Binder edits against CDP-diacylglycerol--glycerol-3-phosphate 3-phosphatidyltransferase

The target was CDP-diacylglycerol--glycerol-3-phosphate 3-phosphatidyltransferase from Pseudomonadota.

Target sequence: MGDPKSMSDDQFLAAFLDSSMPPAGFDHLGHMRAAWLLLQRRPFEDAVAETCNAIARLATRLGVPEKYNRTLSEALVRLMAHGGASNRALSWPDFLAANADLVGDARRVLVRHYSDETLYSEAARECFTAPDRQPLPL

Starting binder sequence: MSEEERRERADLEEWRKIAFIILDWLLARYADDEEVRRDLEELRRRVAEARNLRELSKISREIMRKYVERYSGPEKPFTEEEWERLQ

This is the structural model for those sequences.
Amino acid sequence: MGDPKSMSDDQFLAAFLDSSMPPAGFDHLGHMRAAWLLLQRRPFEDAVAETCNAIARLATRLGVPEKYNRTLSEALVRLMAHGGASNRALSWPDFLAANADLVGDARRVLVRHYSDETLYSEAARECFTAPDRQPLPL
Amino acid sequence: MSEEERRERADLEEWRKIAFIILDWLLARYADDEEVRRDLEELRRRVAEARNLRELSKISREIMRKYVERYSGPEKPFTEEEWERLQ
């Protein structure tokens, strides 16, 4: 029963938020699915915070808290919201089709906003840090 | 067909569509890399032939690890070694 793709949206989000998701559900697409669900269901700032806090809790549970980067996580959620993740008229596949660069090459999108020096600094890992390049659209 | 089977079939088709979206984007992104393009075309054929979510999930993970998280993804949550230990 550990296949995240077989989980309903409610099951997936519950497992993500309570950190019971198996590791296969915490890849890039899994993080995007959770953010998408929260952006669909919560006010914007709550969705940002809930997504990021859940990722941090999972990293701690899996014994790798140092892999959590608040700025990376929050920037991705903000880029997804700009891409229409809060738009309830877009299905999950339609959202992904419209934002395939975030799916397939998120690093290339992120480097337009952040140098590596800024994004991977200790400060950026601990707290959301404003971009040192182009402003985030949200 | 039971309600569970109908739901599973619908889920399979939705996730197949998602896999095709990702693969088509990757094929455009790596159009100049013949070796990658050839492998992505084979992966696309395997996605089309997947008969259940278990089969599709294996292929989808291969796509993500090979071409998204390795080549162009954000910082991975786990190394390949860590991932294997957690499975």

Every structure and binding outcome here was computed, and none was measured in an experiment.

The first candidate, bearing Thr79 to Gly, was predicted to engage the target far less tightly than the parent, meaning the best design so far, here the starting binder. Thr79 sat in a binder loop and only grazed the target's Lys67, yet with glycine the binder could not be placed reliably. So slight a contact does not explain the result. Threonine may have steadied the turn into the following helix, which flexible glycine would do poorly.

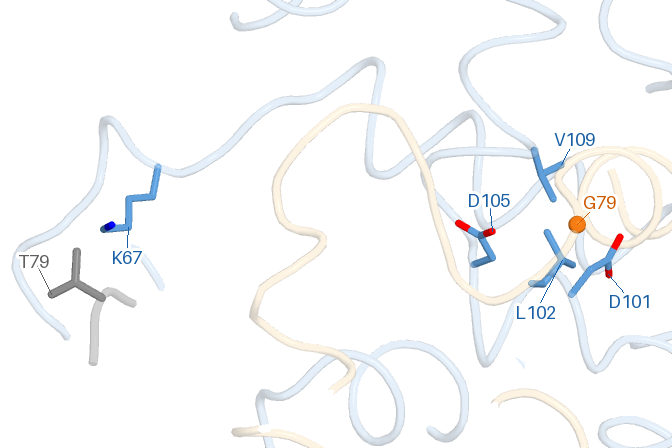
Thr79 to Gly overlaid on the parent's pose near target Lys67, Asp101 and Asp105, with the old side chain gray, the new residue orange and target residues blue. Each close-up shows one of several predicted models, with close polar atoms joined by dashes; a bond that most other predictions lack is treated as absent in the text.

Arg29 to Leu made the binder far less sticky toward the target in the prediction. Arg29, on the binder's first helix, had formed a salt bridge with the target's Asp105, though it also lay near the like charge of target Arg108. The leucine variant had no dependable bound arrangement, suggesting that the salt bridge was worth more than any relief from repulsion.

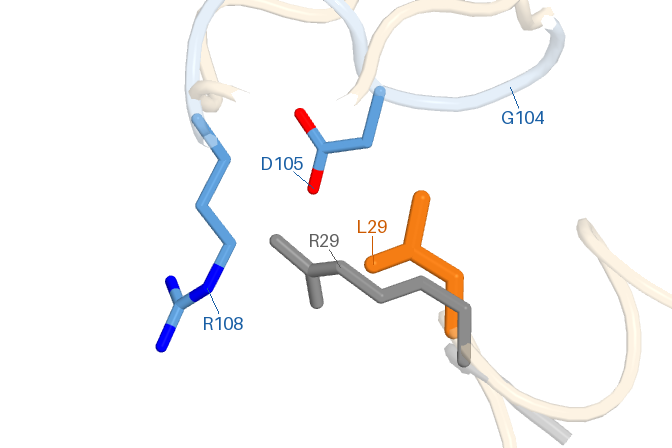
Arg29 to Leu overlaid on the parent's pose, with target Gly104, Asp105 and Arg108.

Benchmarked against the parent, the Met64 to Arg variant ranked far lower for predicted binding. Met64, on the binder's third helix, had rested against the target's His28, and no convincing complex emerged with arginine. Both side chains are long and flexible, so the likely difficulty was bringing a charge into a spot suited to nonpolar packing.

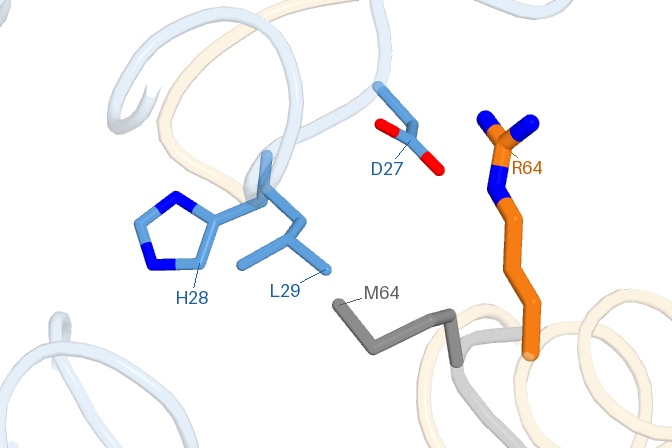
Met64 to Arg overlaid on the parent's pose, with target Asp27, His28 and Leu29.

Glu82 to Gln was a large predicted loss for binding. Glu82, on the binder's fourth helix, had made a salt bridge with the target's Lys67, and after the edit the binder's position was uncertain. Glutamine keeps nearly the same shape but is neutral, which points to the negative charge as the feature that mattered.

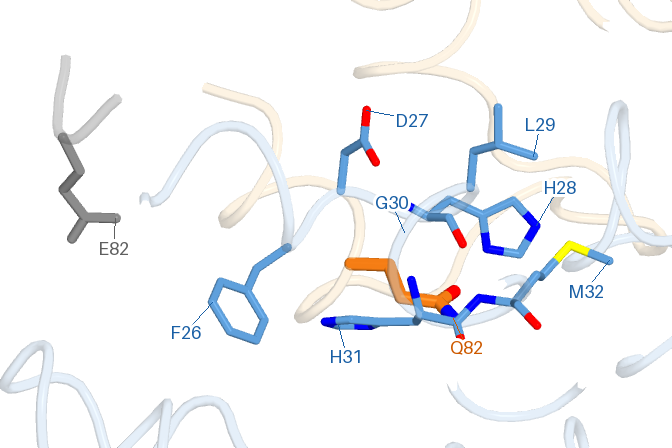
Glu82 to Gln overlaid on the parent's pose, with target residues Phe26 through Met32.

The next candidate modeled Glu69 to Ile, which appeared to impair binding severely. From the binder's third helix, Glu69 had touched the target's Asp27 and hydrogen bonded to the backbone of its His28. Isoleucine removed the awkward pairing of two acids but yielded no trustworthy complex. Its side chain cannot hydrogen bond, and that loss may have outweighed the benefit.

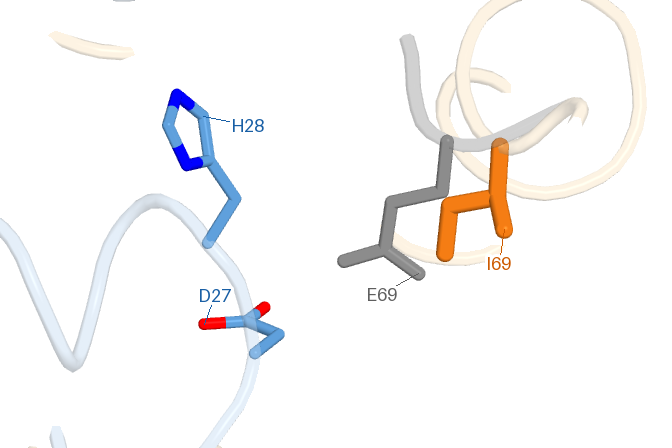
Glu69 to Ile overlaid on the parent's pose, with target Asp27 and His28.

The binder bearing Lys76 to Arg was predicted to engage the target far less tightly than the parent did. This binder loop residue had only brushed the target's Lys67, and arginine kept its positive charge. Even so, the variant could not be positioned with any certainty. The contacts offer no explanation.

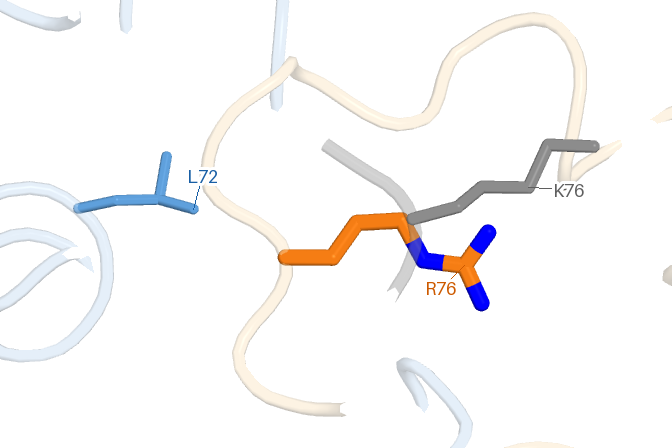
Lys76 to Arg overlaid on the parent's pose, with target Leu72.

Pro74 to Asn rendered the modeled binder much less sticky. Pro74, in the same binder loop, had nestled against the target's His28, Leu72 and Ala106, whereas the asparagine variant found no clear seat. Proline both supplies a small nonpolar surface and restricts the backbone, and a flexible polar residue may have cost either property.

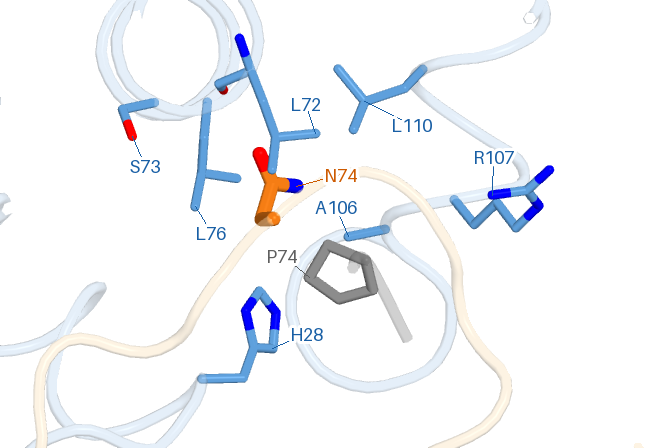
Pro74 to Asn overlaid on the parent's pose, with target residues including His28, Leu72 and Ala106.

Compared with the parent, Ile18 to Leu ranked far lower for computed binding. Ile18, on the binder's first helix, had fitted against a hydrophobic patch formed by the target's Trp92, Pro93 and Leu96. Leucine gave no reliable complex. The two residues match in size and differ in where they branch, so this patch seemed to select for shape as well as greasiness.

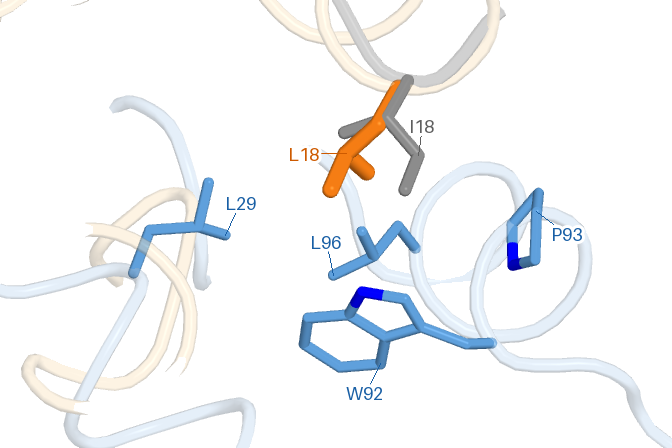
Ile18 to Leu overlaid on the parent's pose, with target Leu29, Trp92, Pro93 and Leu96.

Trp25 to His was a heavy loss for predicted binding. Farther along the binder's first helix, Trp25 had spread across the target's Ala100, Asp101, Gly104 and Asp105. With histidine, the binding arrangement was left unresolved. The smaller, more polar ring probably could not cover the same stretch of surface.

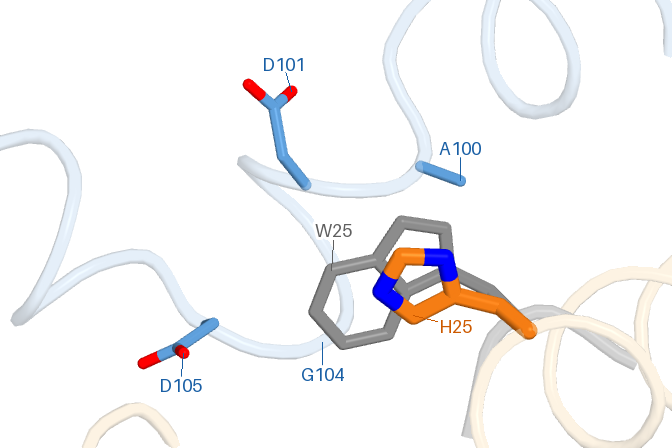
Trp25 to His overlaid on the parent's pose, with target Ala100, Asp101, Gly104 and Asp105.

When Ser57 to Asn was modeled, it appeared to impair binding. Ser57, on the binder's third helix, had hydrogen bonded to the target's Asp3. Asparagine kept that bond and added both a hydrogen bond and packing with target Lys5. Elsewhere, however, binder Glu69 lost its bond to the target's His28 backbone, and binder Ser72 came away from target Asp105. The larger residue may have nudged the helix, buying local contacts at the expense of distant ones. The starting binder remained the parent.

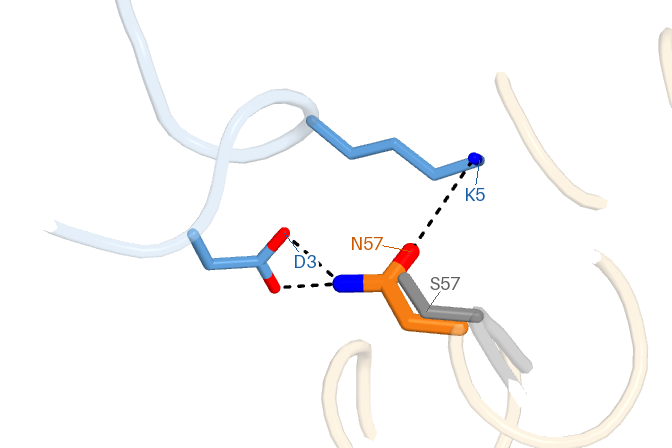
Ser57 to Asn, with target Asp3 and Lys5.

The binder bearing Phe78 to Tyr was predicted to engage the target more tightly than the parent did. In the binder's loop, phenylalanine had lain against the target's Leu62 and Val64. Tyrosine kept both and also reached Leu58 and Lys67. An aromatic ring with a polar tip plausibly suited this hydrophobic patch with a lysine at its edge, although no hydrogen bond from the hydroxyl was seen. Binder Ser72 gave up a backbone bond with target Arg107, and binder Pro74 lost contact with target Ala106. The edit was carried forward in the new parent.

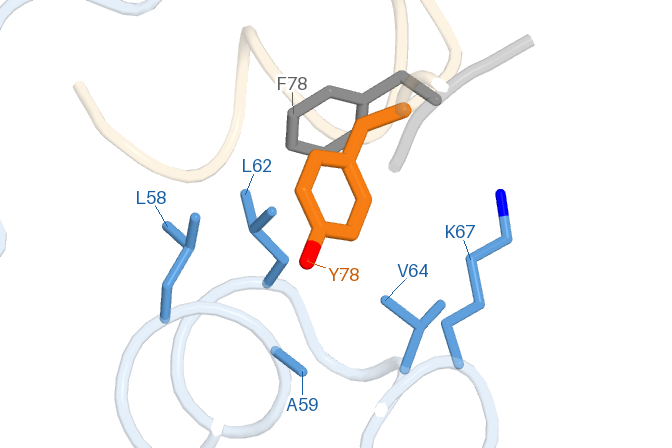
Phe78 to Tyr, with target Leu58, Ala59, Leu62, Val64 and Lys67.

Leu53 to Tyr made the binder far less sticky than this parent in the prediction. Leu53, on the binder's third helix, had leaned on the target's Lys5 and Ser6, and the tyrosine variant had no credible placement. There may have been too little room for a larger, rigid ring beside the target's N-terminal segment.

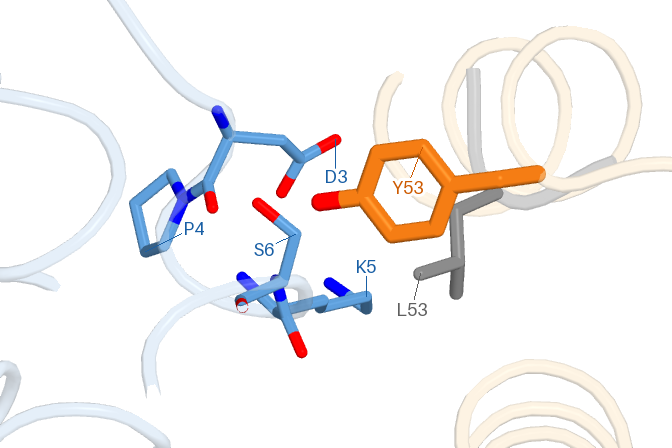
Leu53 to Tyr overlaid on the parent's pose, with target Asp3, Pro4, Lys5 and Ser6.

Benchmarked against the parent, Glu75 to Asp ranked about equally for predicted binding. Binder Glu75 had formed a salt bridge with the target's Arg125 in the starting design, but in this parent the loop residue had no consistent partner. Aspartate kept the charge and touched target Leu72, apparently with little net effect. The edit was not kept.

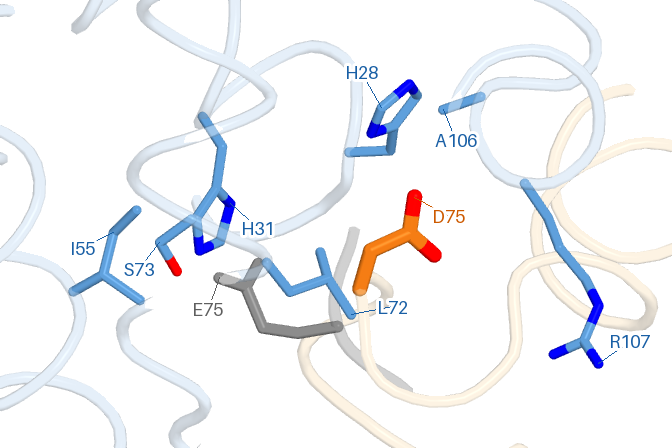
Glu75 to Asp, with target residues including His28, Leu72 and Arg107.

Pro74 to Asn, this time made alongside Tyr78, was a large predicted loss for binding. Neither proline in this parent nor asparagine in the variant held a lasting contact with the target, yet the binder sat differently after the edit. Lost packing therefore could not account for both results at this position. A role for proline in shaping the binder's loop would fit both.

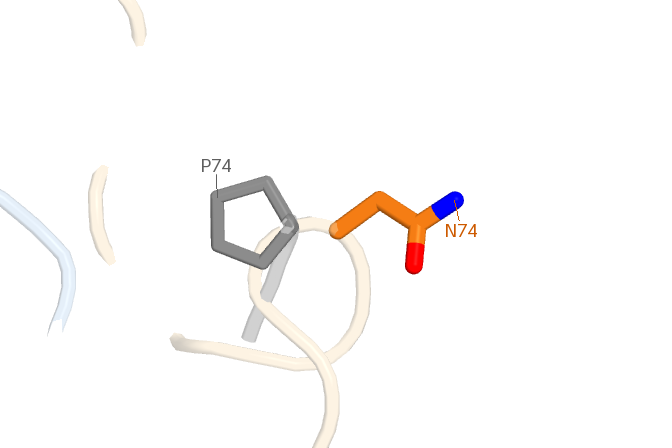
Pro74 to Asn with the parent overlaid on the variant's pose, and no target residue near enough to draw.

Another candidate modeled Tyr71 to Asn, which appeared to enhance binding. Tyr71, near the end of the binder's third helix, had made no stable contact. Asparagine settled against the target's Asp105, and its backbone hydrogen bonded with the backbone of target Arg107. Along the same helix, binder Met64, Val68 and Glu69 gained packing with target Leu29, His28 and Asp27, respectively. In exchange, Val68 left target Gly104 and binder Trp15 left target Trp92. Replacing an unengaged bulky ring with a small polar group may have let the helix seat more closely. This candidate, carrying Asn71 and Tyr78, became the parent.

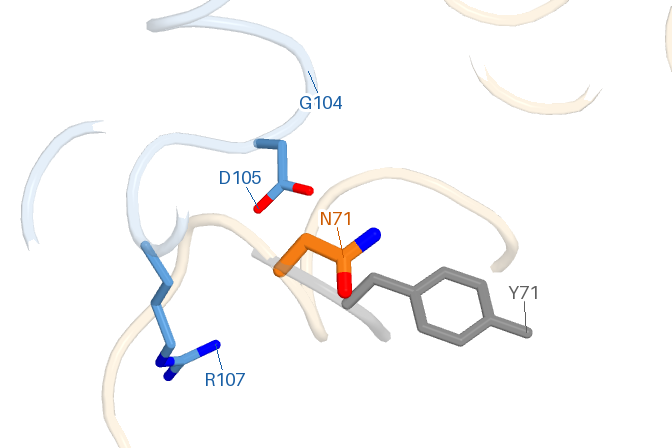
Tyr71 to Asn, with target Gly104, Asp105 and Arg107.

With Arg70 to Trp, the binder was predicted to hold the target less tightly than the parent did. Arg70, on the binder's third helix, had hydrogen bonded through its backbone to the target's Arg107, while tryptophan made no persistent contact. Binder Ser72 and Pro74 also lost hydrogen bonds to target Val103 and Arg107, respectively, although binder Tyr78 picked up target Leu58. Tryptophan has the same backbone atoms to offer, so its bulk probably acted by shifting this segment.

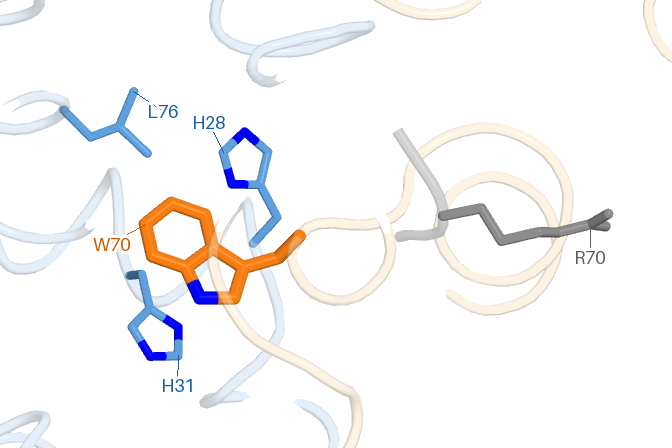
Arg70 to Trp with the parent overlaid on the variant's pose, showing target His28, His31 and Leu76.

Trp83 to Val left the modeled binder less sticky toward the target. From the binder's fourth helix, Trp83 had spanned the target's Pro23, Phe26, Leu58 and Leu62, of which valine reached only Pro23. Binder Met64, Val68 and Glu69 also lost the packing they had gained with Asn71, while Val68 returned to target Gly104. Valine is hydrophobic too, but it was probably too small for such a broad patch.

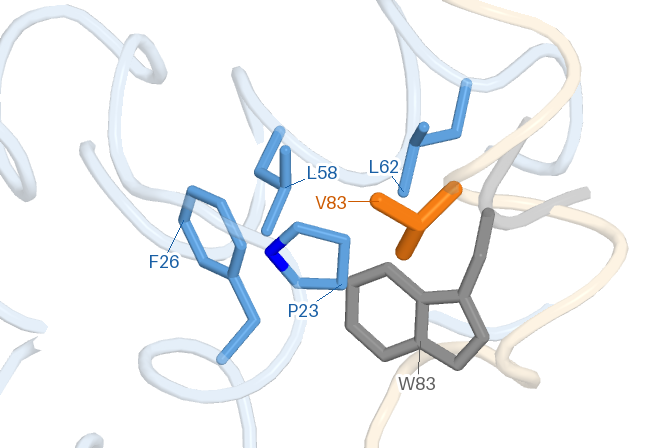
Trp83 to Val, with target Pro23, Phe26, Leu58 and Leu62.

Set against the parent, Tyr78 to Arg ranked lower for predicted binding. In this parent, the binder's loop tyrosine had contacted the target's Ala59, Leu62, Val64 and Lys67, and arginine held on to none of them. Binder Glu75 gained a salt bridge with Lys67, but binder Met64, Arg70 and Asn71 lost contacts. A positive side chain was likely a poor match for a mostly nonpolar patch bordered by lysine.

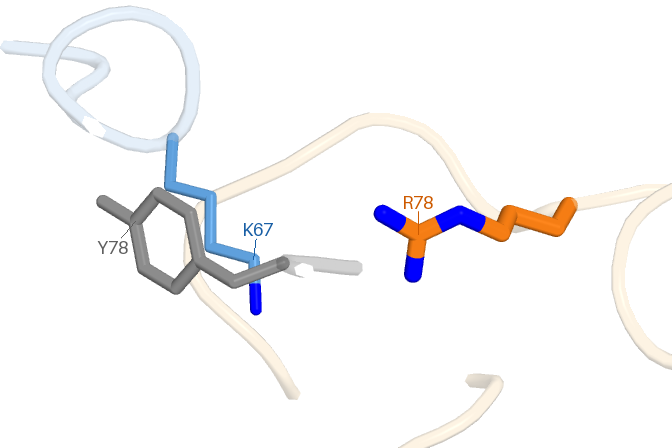
Tyr78 to Arg with the parent overlaid on the variant's pose, showing target Lys67.

Thr79 to Gln was a predicted loss for binding. The binder's loop threonine had hardly reached the target's Lys67, and glutamine had no regular partner. The surroundings rearranged: binder Arg70 and Gly73 lost backbone hydrogen bonds to target Arg107, while binder Pro74 gained packing with target Leu72 and Ala106. Together with the glycine result, this suggested a structural role for Thr79. Threonine often caps the start of a helix with its hydroxyl, which both replacements lack.

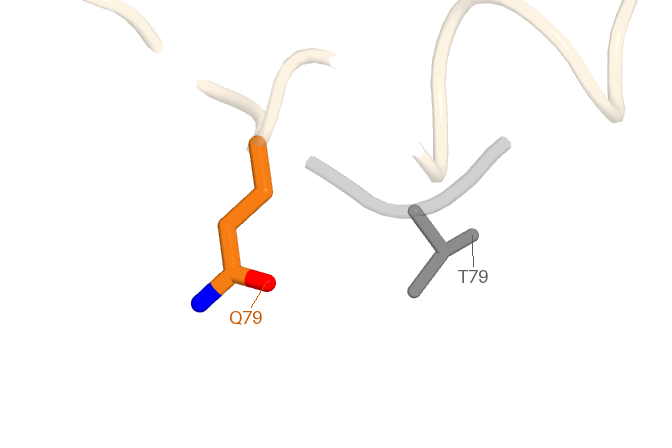
Thr79 to Gln with the parent overlaid on the variant's pose, and no target residue near enough to draw.

The best design overall carried Phe78 to Tyr and Tyr71 to Asn, and it ranked far above the starting binder for predicted binding.

Its sequence: MSEEERRERADLEEWRKIAFIILDWLLARYADDEEVRRDLEELRRRVAEARNLRELSKISREIMRKYVERNSGPEKPYTEEEWERLQ

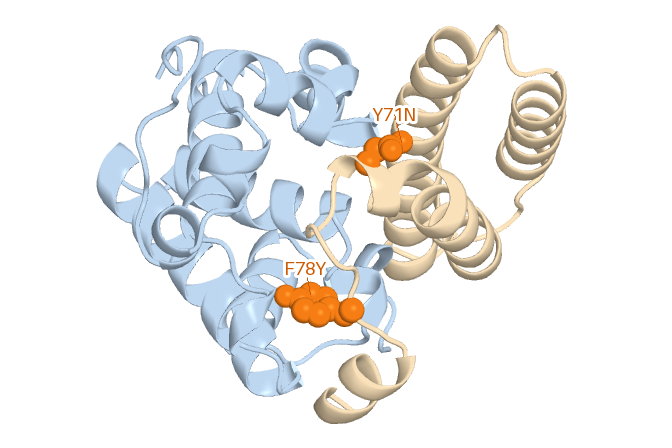
The whole final complex, with the target pale blue, the binder pale orange and the binder's Asn71 and Tyr78 side chains as orange spheres.

For this target, the predictions favored well-fitted hydrophobic side chains at several separate patches. On the binder's first helix, that meant branched Ile18 against target Trp92, Pro93 and Leu96, and the broad ring of Trp25 over the stretch from target Ala100 to Asp105. On the third helix, it meant Leu53 beside target Lys5 and Ser6, and uncharged Met64 against target His28 and Leu29. Around target Leu62, it meant large aromatics at binder positions 78 and 83, with tyrosine preferred to phenylalanine at 78.

Among polar residues, the predictions favored a positive charge at binder position 29 for target Asp105, a negative charge at 82 for target Lys67, glutamate at 69 to bond with the target's His28 backbone, and a small serine at 57 for target Asp3. They also favored compact Asn71 in a binder segment whose backbone bonded to target Arg107, along with Pro74 and Thr79, which probably held the loop in shape. Lysine was preferred to arginine at binder position 76 for no evident reason, while position 75 accepted either acid.

The predictions disfavored shrinking the interface tryptophans, removing the charges at binder positions 29 and 82, putting arginine on nonpolar patches, and adding bulk at positions 53, 57 or 70. They also argued against assuming an edit is harmless because it looks conservative or because the residue scarcely meets the target.